A minibinder against Phage Tail Protein X

We start with a 66-residue minibinder that lays its second and fourth helices against a largely helical patch of its target, Phage Tail Protein X.

Target sequence: MTVRLIPAGTVTVELEDVTLDLACYDYLMRWTSDRVEVAKLKGYLEATYSANPGLARLGIVLPRGTVIAMPEMTISTEIKTVRLWS

Starting binder sequence: SSPRVEKYRRFLRGRKSLSMGEIGDIHEAFQDALDEGDEDEAQELLDALVENGFAYVANIIKKFAN

Co-folded model of the target and the binder:
Amino acid sequence: MTVRLIPAGTVTVELEDVTLDLACYDYLMRWTSDRVEVAKLKGYLEATYSANPGLARLGIVLPRGTVIAMPEMTISTEIKTVRLWS
Amino acid sequence: SSPRVEKYRRFLRGRKSLSMGEIGDIHEAFQDALDEGDEDEAQELLDALVENGFAYVANIIKKFAN
């Protein structure tokens, strides 16, 4: 079992057409290279909404200049049997 | 174009946004094409994203390519 810590931090939206999903994906990929696990971290999106009251009112696409507080999260992974590694 | 590219062109048509899971799925398809040595297919997947208004997603996938 691997445990990883996603640190608290901030992200500023610097490009047009950025959604919260994309910002979360980009941030999480900085701290783990396992894109399959990143794609499965549904709880992180919810935690981010909770850390940023009012963010949902900005719409699906976030305005450039939006500052997002990225929450700290501990993630763990299960390692399957050797056959899953081949 | 390949069946994988056509799958994603159909999937992307008319979409307004992509979830984290959907971004991850397309990212994996892109990396699978690269791992198979099919750089043309990998580029076509990025092109499909741009054509459907998801240039920002294509940029992120390219940034993390291995």

On the binder's second helix, Met20 rests against target Asp21, Cys24 and Val38, with a backbone hydrogen bond to that aspartate. Ile23 covers target Leu22 and Tyr25, His27 hydrogen bonds to the same tyrosine, and both His27 and Gln31 lean on target Arg35. On the fourth helix, Tyr56 and Ile60 meet target Leu22, Lys63 forms a salt bridge with target Asp26, and Phe64 sits against target Met29.

Every structure and every judgment of binding here comes from prediction, and none has been checked by experiment. Each candidate mutates the binder and is compared with the parent sequence, meaning the best design up to that point.

We begin with Glu28 to Arg and Phe64 to Val, and predicted affinity falls. The candidate cannot be placed reliably on the target, so we reason from the old contacts. Valine may be too short to reach target Met29 as the phenylalanine does, and the arginine would bring positive charge near target Arg35. We keep the starting design.

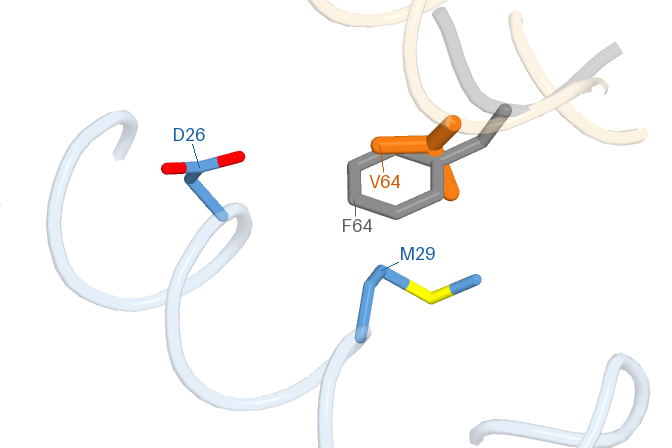
Phe64 to Val near target Asp26 and Met29, with the old side chain in gray, the new one in orange and target residues in blue. Dashes in these pictures mark polar contacts in a single prediction; only those that persist from model to model count as bonds in the text.

Next come Ile23 to Trp and His27 to Asp, a pair disfavored by the calculation. No dependable binding arrangement emerges. Both original residues touch target Tyr25, so a bulky tryptophan may crowd that ring just as the shorter aspartate gives up the histidine's hydrogen bond to it.

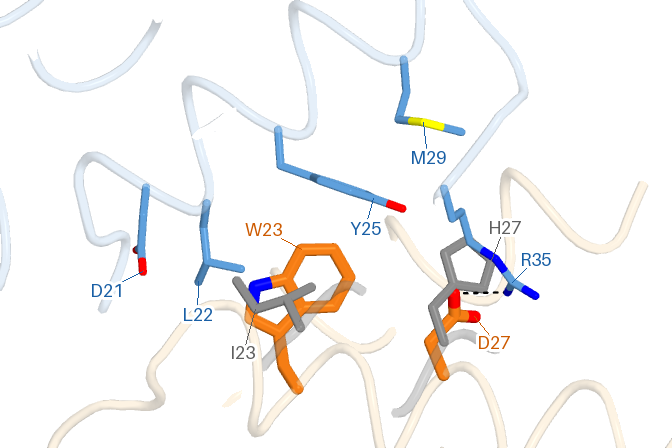
Ile23 to Trp and His27 to Asp, with target Leu22, Tyr25 and Arg35.

With Glu28 to Ser and Phe64 to Tyr, predicted binding is stronger. The serine hydrogen bonds to target Arg35, which the glutamate only brushed. The tyrosine keeps a ring against target Met29 and adds hydrogen bonding to target Asp26, including its backbone. A ring tipped with a hydroxyl seems suited to this partly greasy, partly polar spot. Both mutations enter the parent sequence.

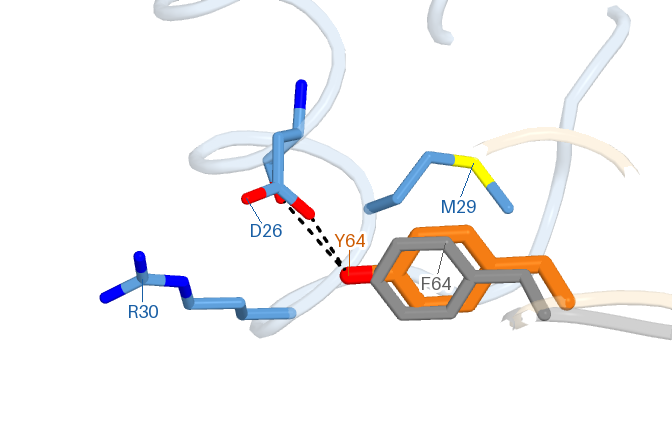
Phe64 to Tyr beside target Asp26, Met29 and Arg30.

Now take Ser19 to His with Met20 to Val: predicted affinity falls sharply, and the binder's placement becomes uncertain. Ser19, in a loop, only grazes target Asp21, whereas Met20 lies against both that residue and target Cys24. Valine has less reach and is less comfortable in a helix, which makes it the likelier cause.

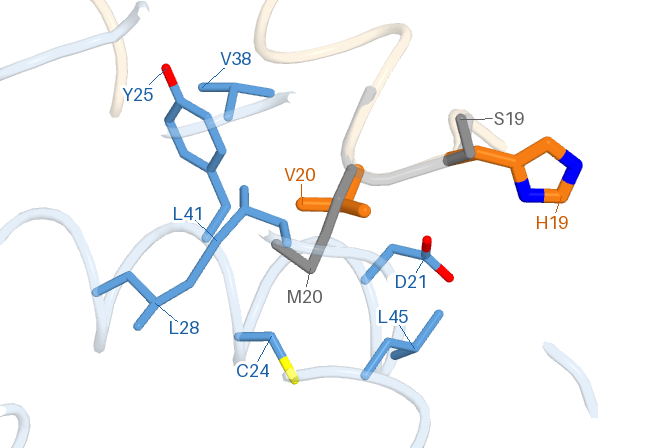
Met20 to Val and Ser19 to His, with target Asp21, Cys24 and Val38.

Ser19 to Thr with Ser28 to Glu leaves predicted affinity about the same. The threonine stays at the fringe of target Asp21, and the glutamate gives up the hydrogen bond to target Arg35. That bond appears dispensable, which hints that Tyr64 mattered more in the earlier gain. The parent sequence stays as it is.

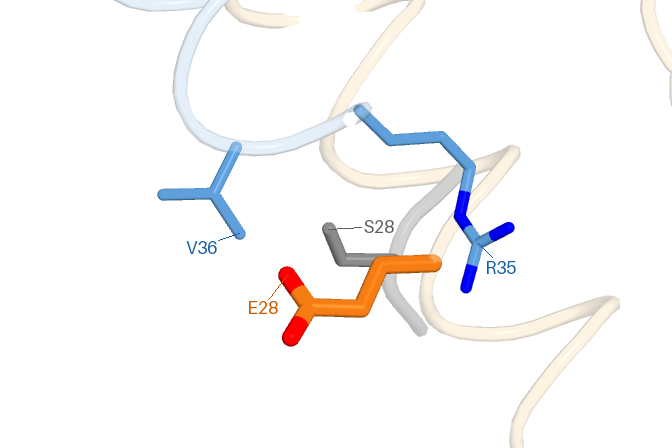
Ser28 to Glu near target Arg35 and Val36.

Leu18 to Met together with Met20 to Val is strongly disfavored by the calculation. Again there is no trustworthy model of the complex. Leu18 is a loop residue that hardly meets the target, so suspicion returns to the valine and the packing it may lose against target Asp21 and Cys24, although we never see it tested alone.

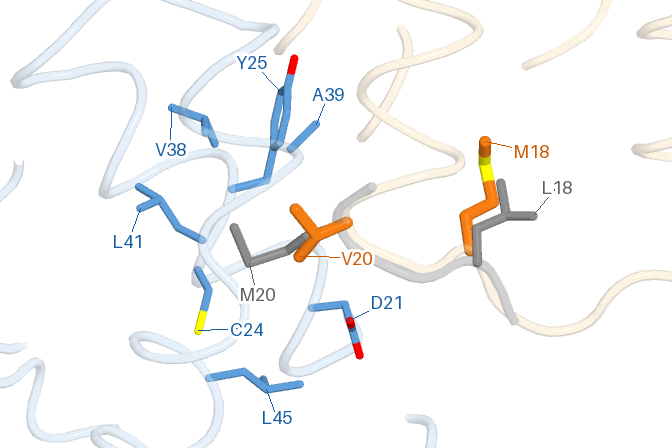
Met20 to Val and Leu18 to Met, with target Asp21, Cys24 and Tyr25.

What about His27 to Trp and Gln31 to Arg? They are expected to hurt a great deal, and the binder finds no clear position. Tryptophan may not fit where the histidine packs against and hydrogen bonds to target Tyr25. The arginine, meanwhile, would face a like charge at target Arg35, where the glutamine is neutral.

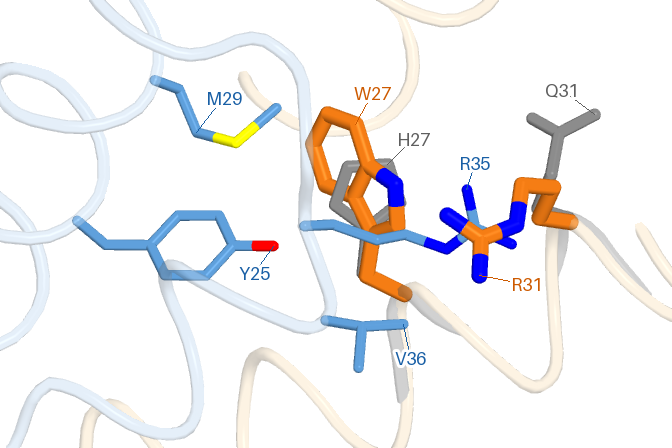
His27 to Trp and Gln31 to Arg, laid onto the parent's pose, with target Tyr25, Met29 and Arg35.

The next candidate carries Gly21 to Glu and Asn59 to Arg, and predicted affinity rises. The glutamate skims target Ala39, as the glycine did, and now target Lys42 too. The arginine just reaches target Leu15, where the asparagine had no lasting contact, and binder Ser28 settles against target Arg35. These light contacts explain little, though charge attraction to the lysine or steadier helices could contribute. We carry both mutations forward.

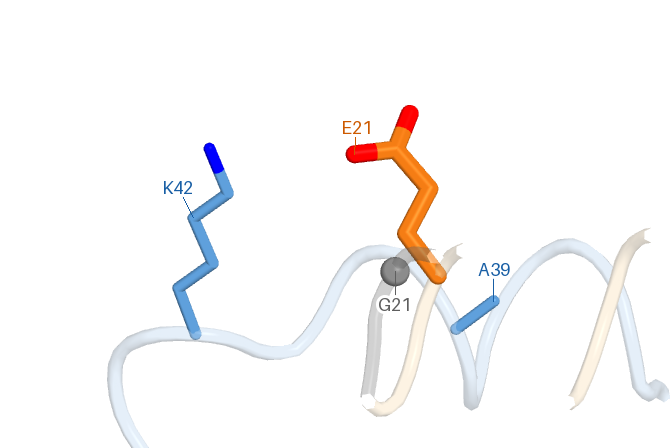
Gly21 to Glu near target Ala39 and Lys42.

With Ser17 to Lys and Ile23 to Gln, predicted binding is much weaker. The complex is too uncertain to read new contacts from. Ser17 sits in a loop at the interface edge, but Ile23 presses on target Leu22 and Tyr25, and burying a polar amide against those side chains is probably costly.

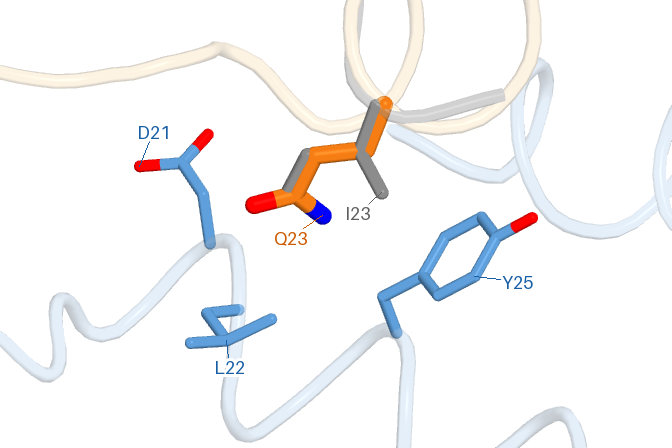
Ile23 to Gln beside target Asp21, Leu22 and Tyr25.

Met20 to Tyr, paired with Tyr56 to Ala, is favored by the calculation. The new tyrosine keeps the methionine's contacts, extends to target Leu28 and Ala39, and hydrogen bonds to the backbone of target Val38. The alanine still touches target Leu15 but gives up packing on target Val18 and Leu22. Nearby, Ile23 gains target Asp21 and Arg59 closes on target Leu15, while Ile60 loses target Tyr25. The broader coverage at position 20 plausibly outweighs the losses, and this becomes the parent sequence.

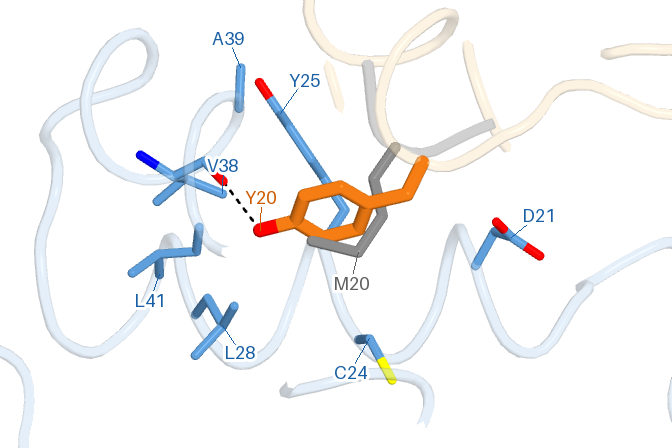
Met20 to Tyr among target Asp21, Cys24, Tyr25, Leu28 and Val38.

Ile60 to Met, on its own, is expected to help. The methionine keeps target Leu22 and Asp26 and recovers target Tyr25, while binder Tyr64 now lies against target Arg30 and hydrogen bonds to its backbone. A longer, more flexible side chain apparently follows this surface better than a branched one. We keep it.

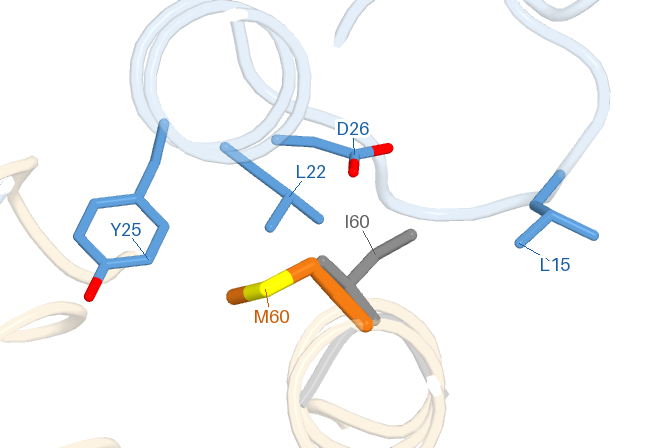
Ile60 to Met with target Leu22, Tyr25 and Asp26.

When we move to Leu18 to Gln and Tyr20 to Leu, predicted affinity falls steeply. Position 18 remains peripheral. The new leucine holds target Asp21, Cys24 and Tyr25, but loses target Leu28 and Val38, including the hydrogen bond to the latter. Binder His27 also lets go of target Met29, and Tyr64 of target Arg30. Being hydrophobic seems insufficient at position 20.

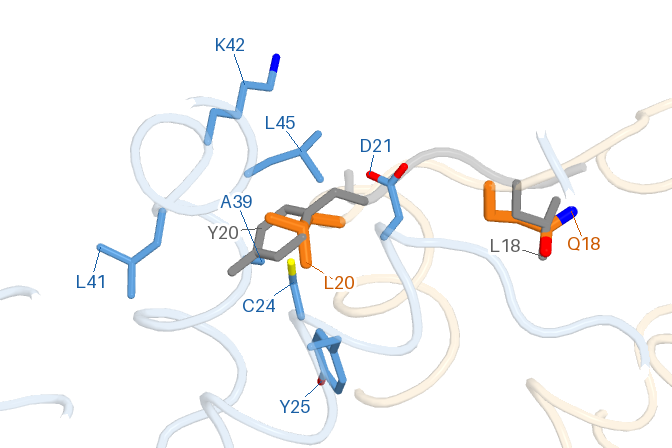
Tyr20 to Leu and Leu18 to Gln, with target Asp21, Cys24 and Tyr25.

Ala56 to Tyr with Tyr64 to His gives far weaker predicted binding. The tyrosine at 56 packs along target Leu15, Glu16 and Asp17, a loop the alanine only skirts. The histidine retains target Met29 and a hydrogen bond to target Asp26, but loses the bonds to the target backbone and the contact with target Arg30. Binder Ser28 loses its hydrogen bond too. The smaller ring may simply fall short, though bulk at 56 could share the blame.

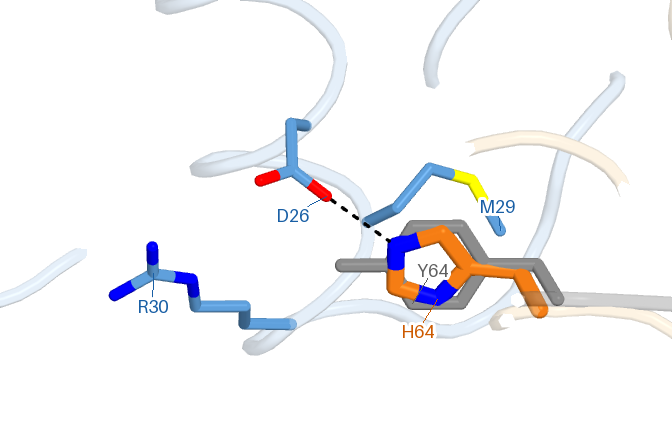
Tyr64 to His beside target Asp26, Met29 and Arg30.

Consider Glu21 to Ile and Ala56 to Leu, which the calculation strongly disfavors. Both new side chains gain packing, the isoleucine on target Lys42 and the leucine on target Leu15, Asp17, Val18 and Leu22, and binder Tyr20 spreads further too. But His27 loses its packing on target Tyr25, Val57 on target Leu22, and Arg59 on target Leu15. Perhaps the leucine displaces its neighbors, or the negative charge near the lysine is missed. Added contact need not mean a better fit.

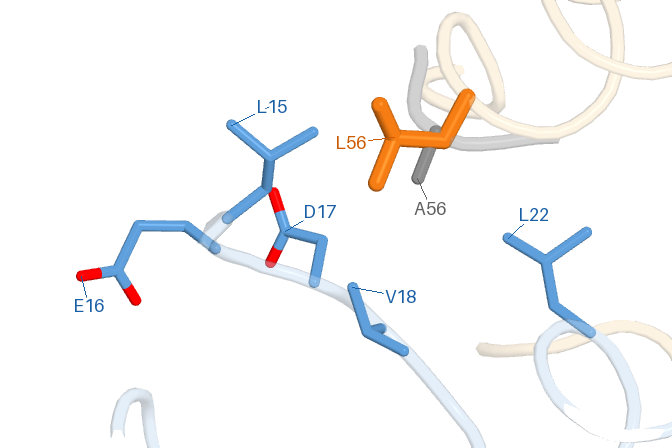
Ala56 to Leu with target Leu15, Asp17, Val18 and Leu22.

Tyr20 to His and Ile23 to Phe are expected to hurt badly. No convincing complex forms in the model. Histidine is shorter and more polar than the tyrosine that reaches target Leu28 and Val38, and phenylalanine, like tryptophan earlier, may be too large for the space against target Leu22 and Tyr25.

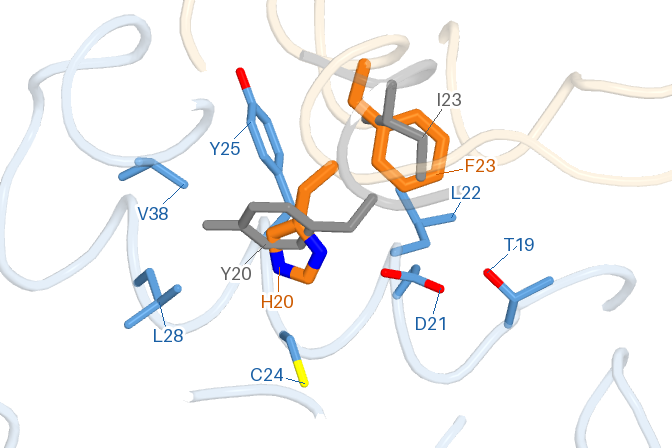
Tyr20 to His and Ile23 to Phe, with target Leu22, Tyr25, Leu28 and Val38.

For Arg59 to Val with Met60 to Ser, predicted affinity is much lower. The valine still contacts target Leu15. The serine hydrogen bonds to target Asp26 but abandons target Leu22 and Tyr25, and binder Tyr64 loses its bond to the backbone of target Arg30. An added polar contact probably cannot repay that lost hydrophobic cover.

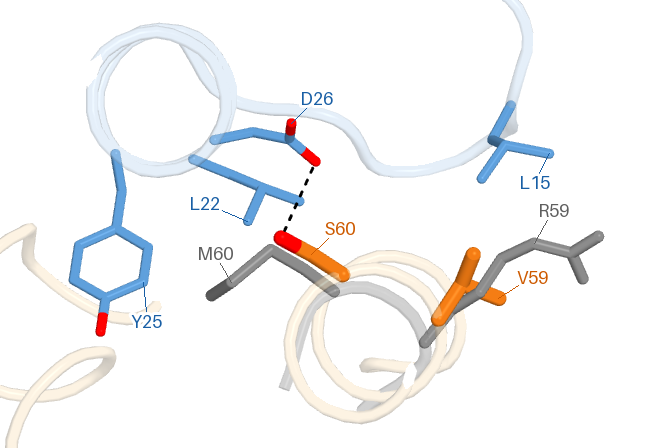
Met60 to Ser and Arg59 to Val, with target Leu15, Leu22, Tyr25 and Asp26.

Tyr20 to Met, with nothing else changed, makes predicted binding weaker. Methionine keeps target Asp21, Tyr25 and Val38, but misses target Cys24 and Leu28 and has no hydroxyl to offer the valine's backbone. Binder His27 slips from target Met29, and Tyr64 from target Arg30. Here we can credit the tyrosine directly, and it stays.

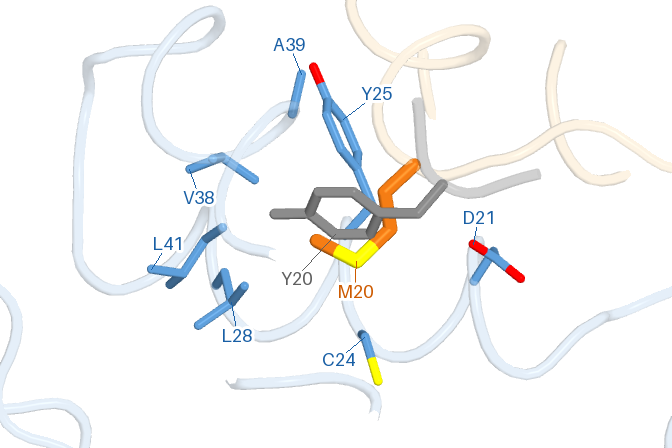
Tyr20 to Met among target Asp21, Cys24, Leu28 and Val38.

With Val57 to Met, predicted affinity is essentially unchanged. Either side chain rests on target Leu22. Binder Ala55 and Ala56 gain backbone hydrogen bonds to target Asp17, and Ala56 meets target Leu15, yet these additions bring no evident benefit. We retain the valine.

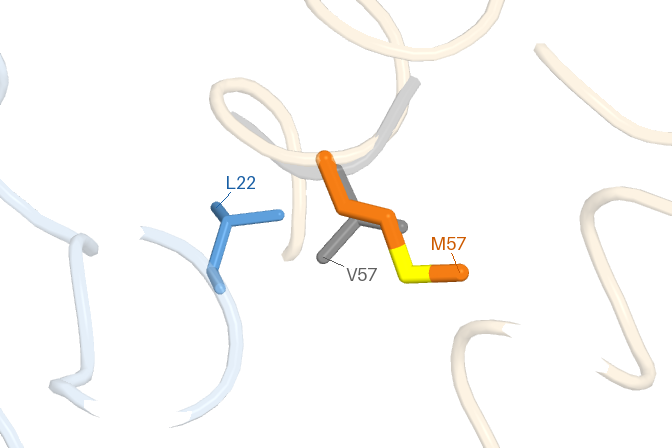
Val57 to Met beside target Leu22.

The best design overall is therefore the candidate that introduced Met60. It carries Met20 to Tyr, Gly21 to Glu, Glu28 to Ser, Tyr56 to Ala, Asn59 to Arg, Ile60 to Met and Phe64 to Tyr. Its predicted binding is far stronger than that of the starting design, and its interface is modelled with confidence.

Final binder sequence: SSPRVEKYRRFLRGRKSLSYEEIGDIHSAFQDALDEGDEDEAQELLDALVENGFAAVARMIKKYAN

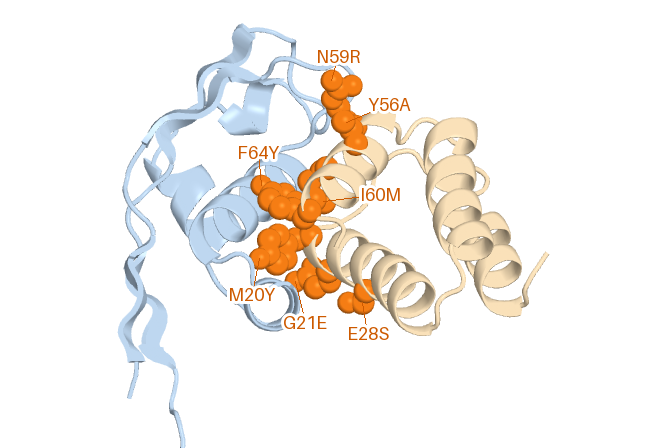
The whole final complex, with the target in pale blue, the binder in pale orange and side chains that differ from the start as orange spheres.

So what does this target want? The predictions favor close hydrophobic cover over target Leu22 and Tyr25, flanked by tyrosines that both pack and hydrogen bond to the target backbone. The firmest evidence, from single mutations, supports tyrosine at binder position 20 and a flexible methionine at 60. Paired mutations point to tyrosine at 64, a medium-sized aliphatic residue such as isoleucine at 23, and histidine at 27. Binder Lys63 keeps its salt bridge to target Asp26, though it is never varied.

Around that core, the predictions favor Glu21 and Arg59 as a pair on the binder, and tolerate serine or glutamate at 28 and valine or methionine at 57. With the caution that most mutations come in pairs, they argue against shorter side chains at 20, 60 and 64, aromatic or polar replacements at 23, added bulk at 56, and positive charge facing target Arg35.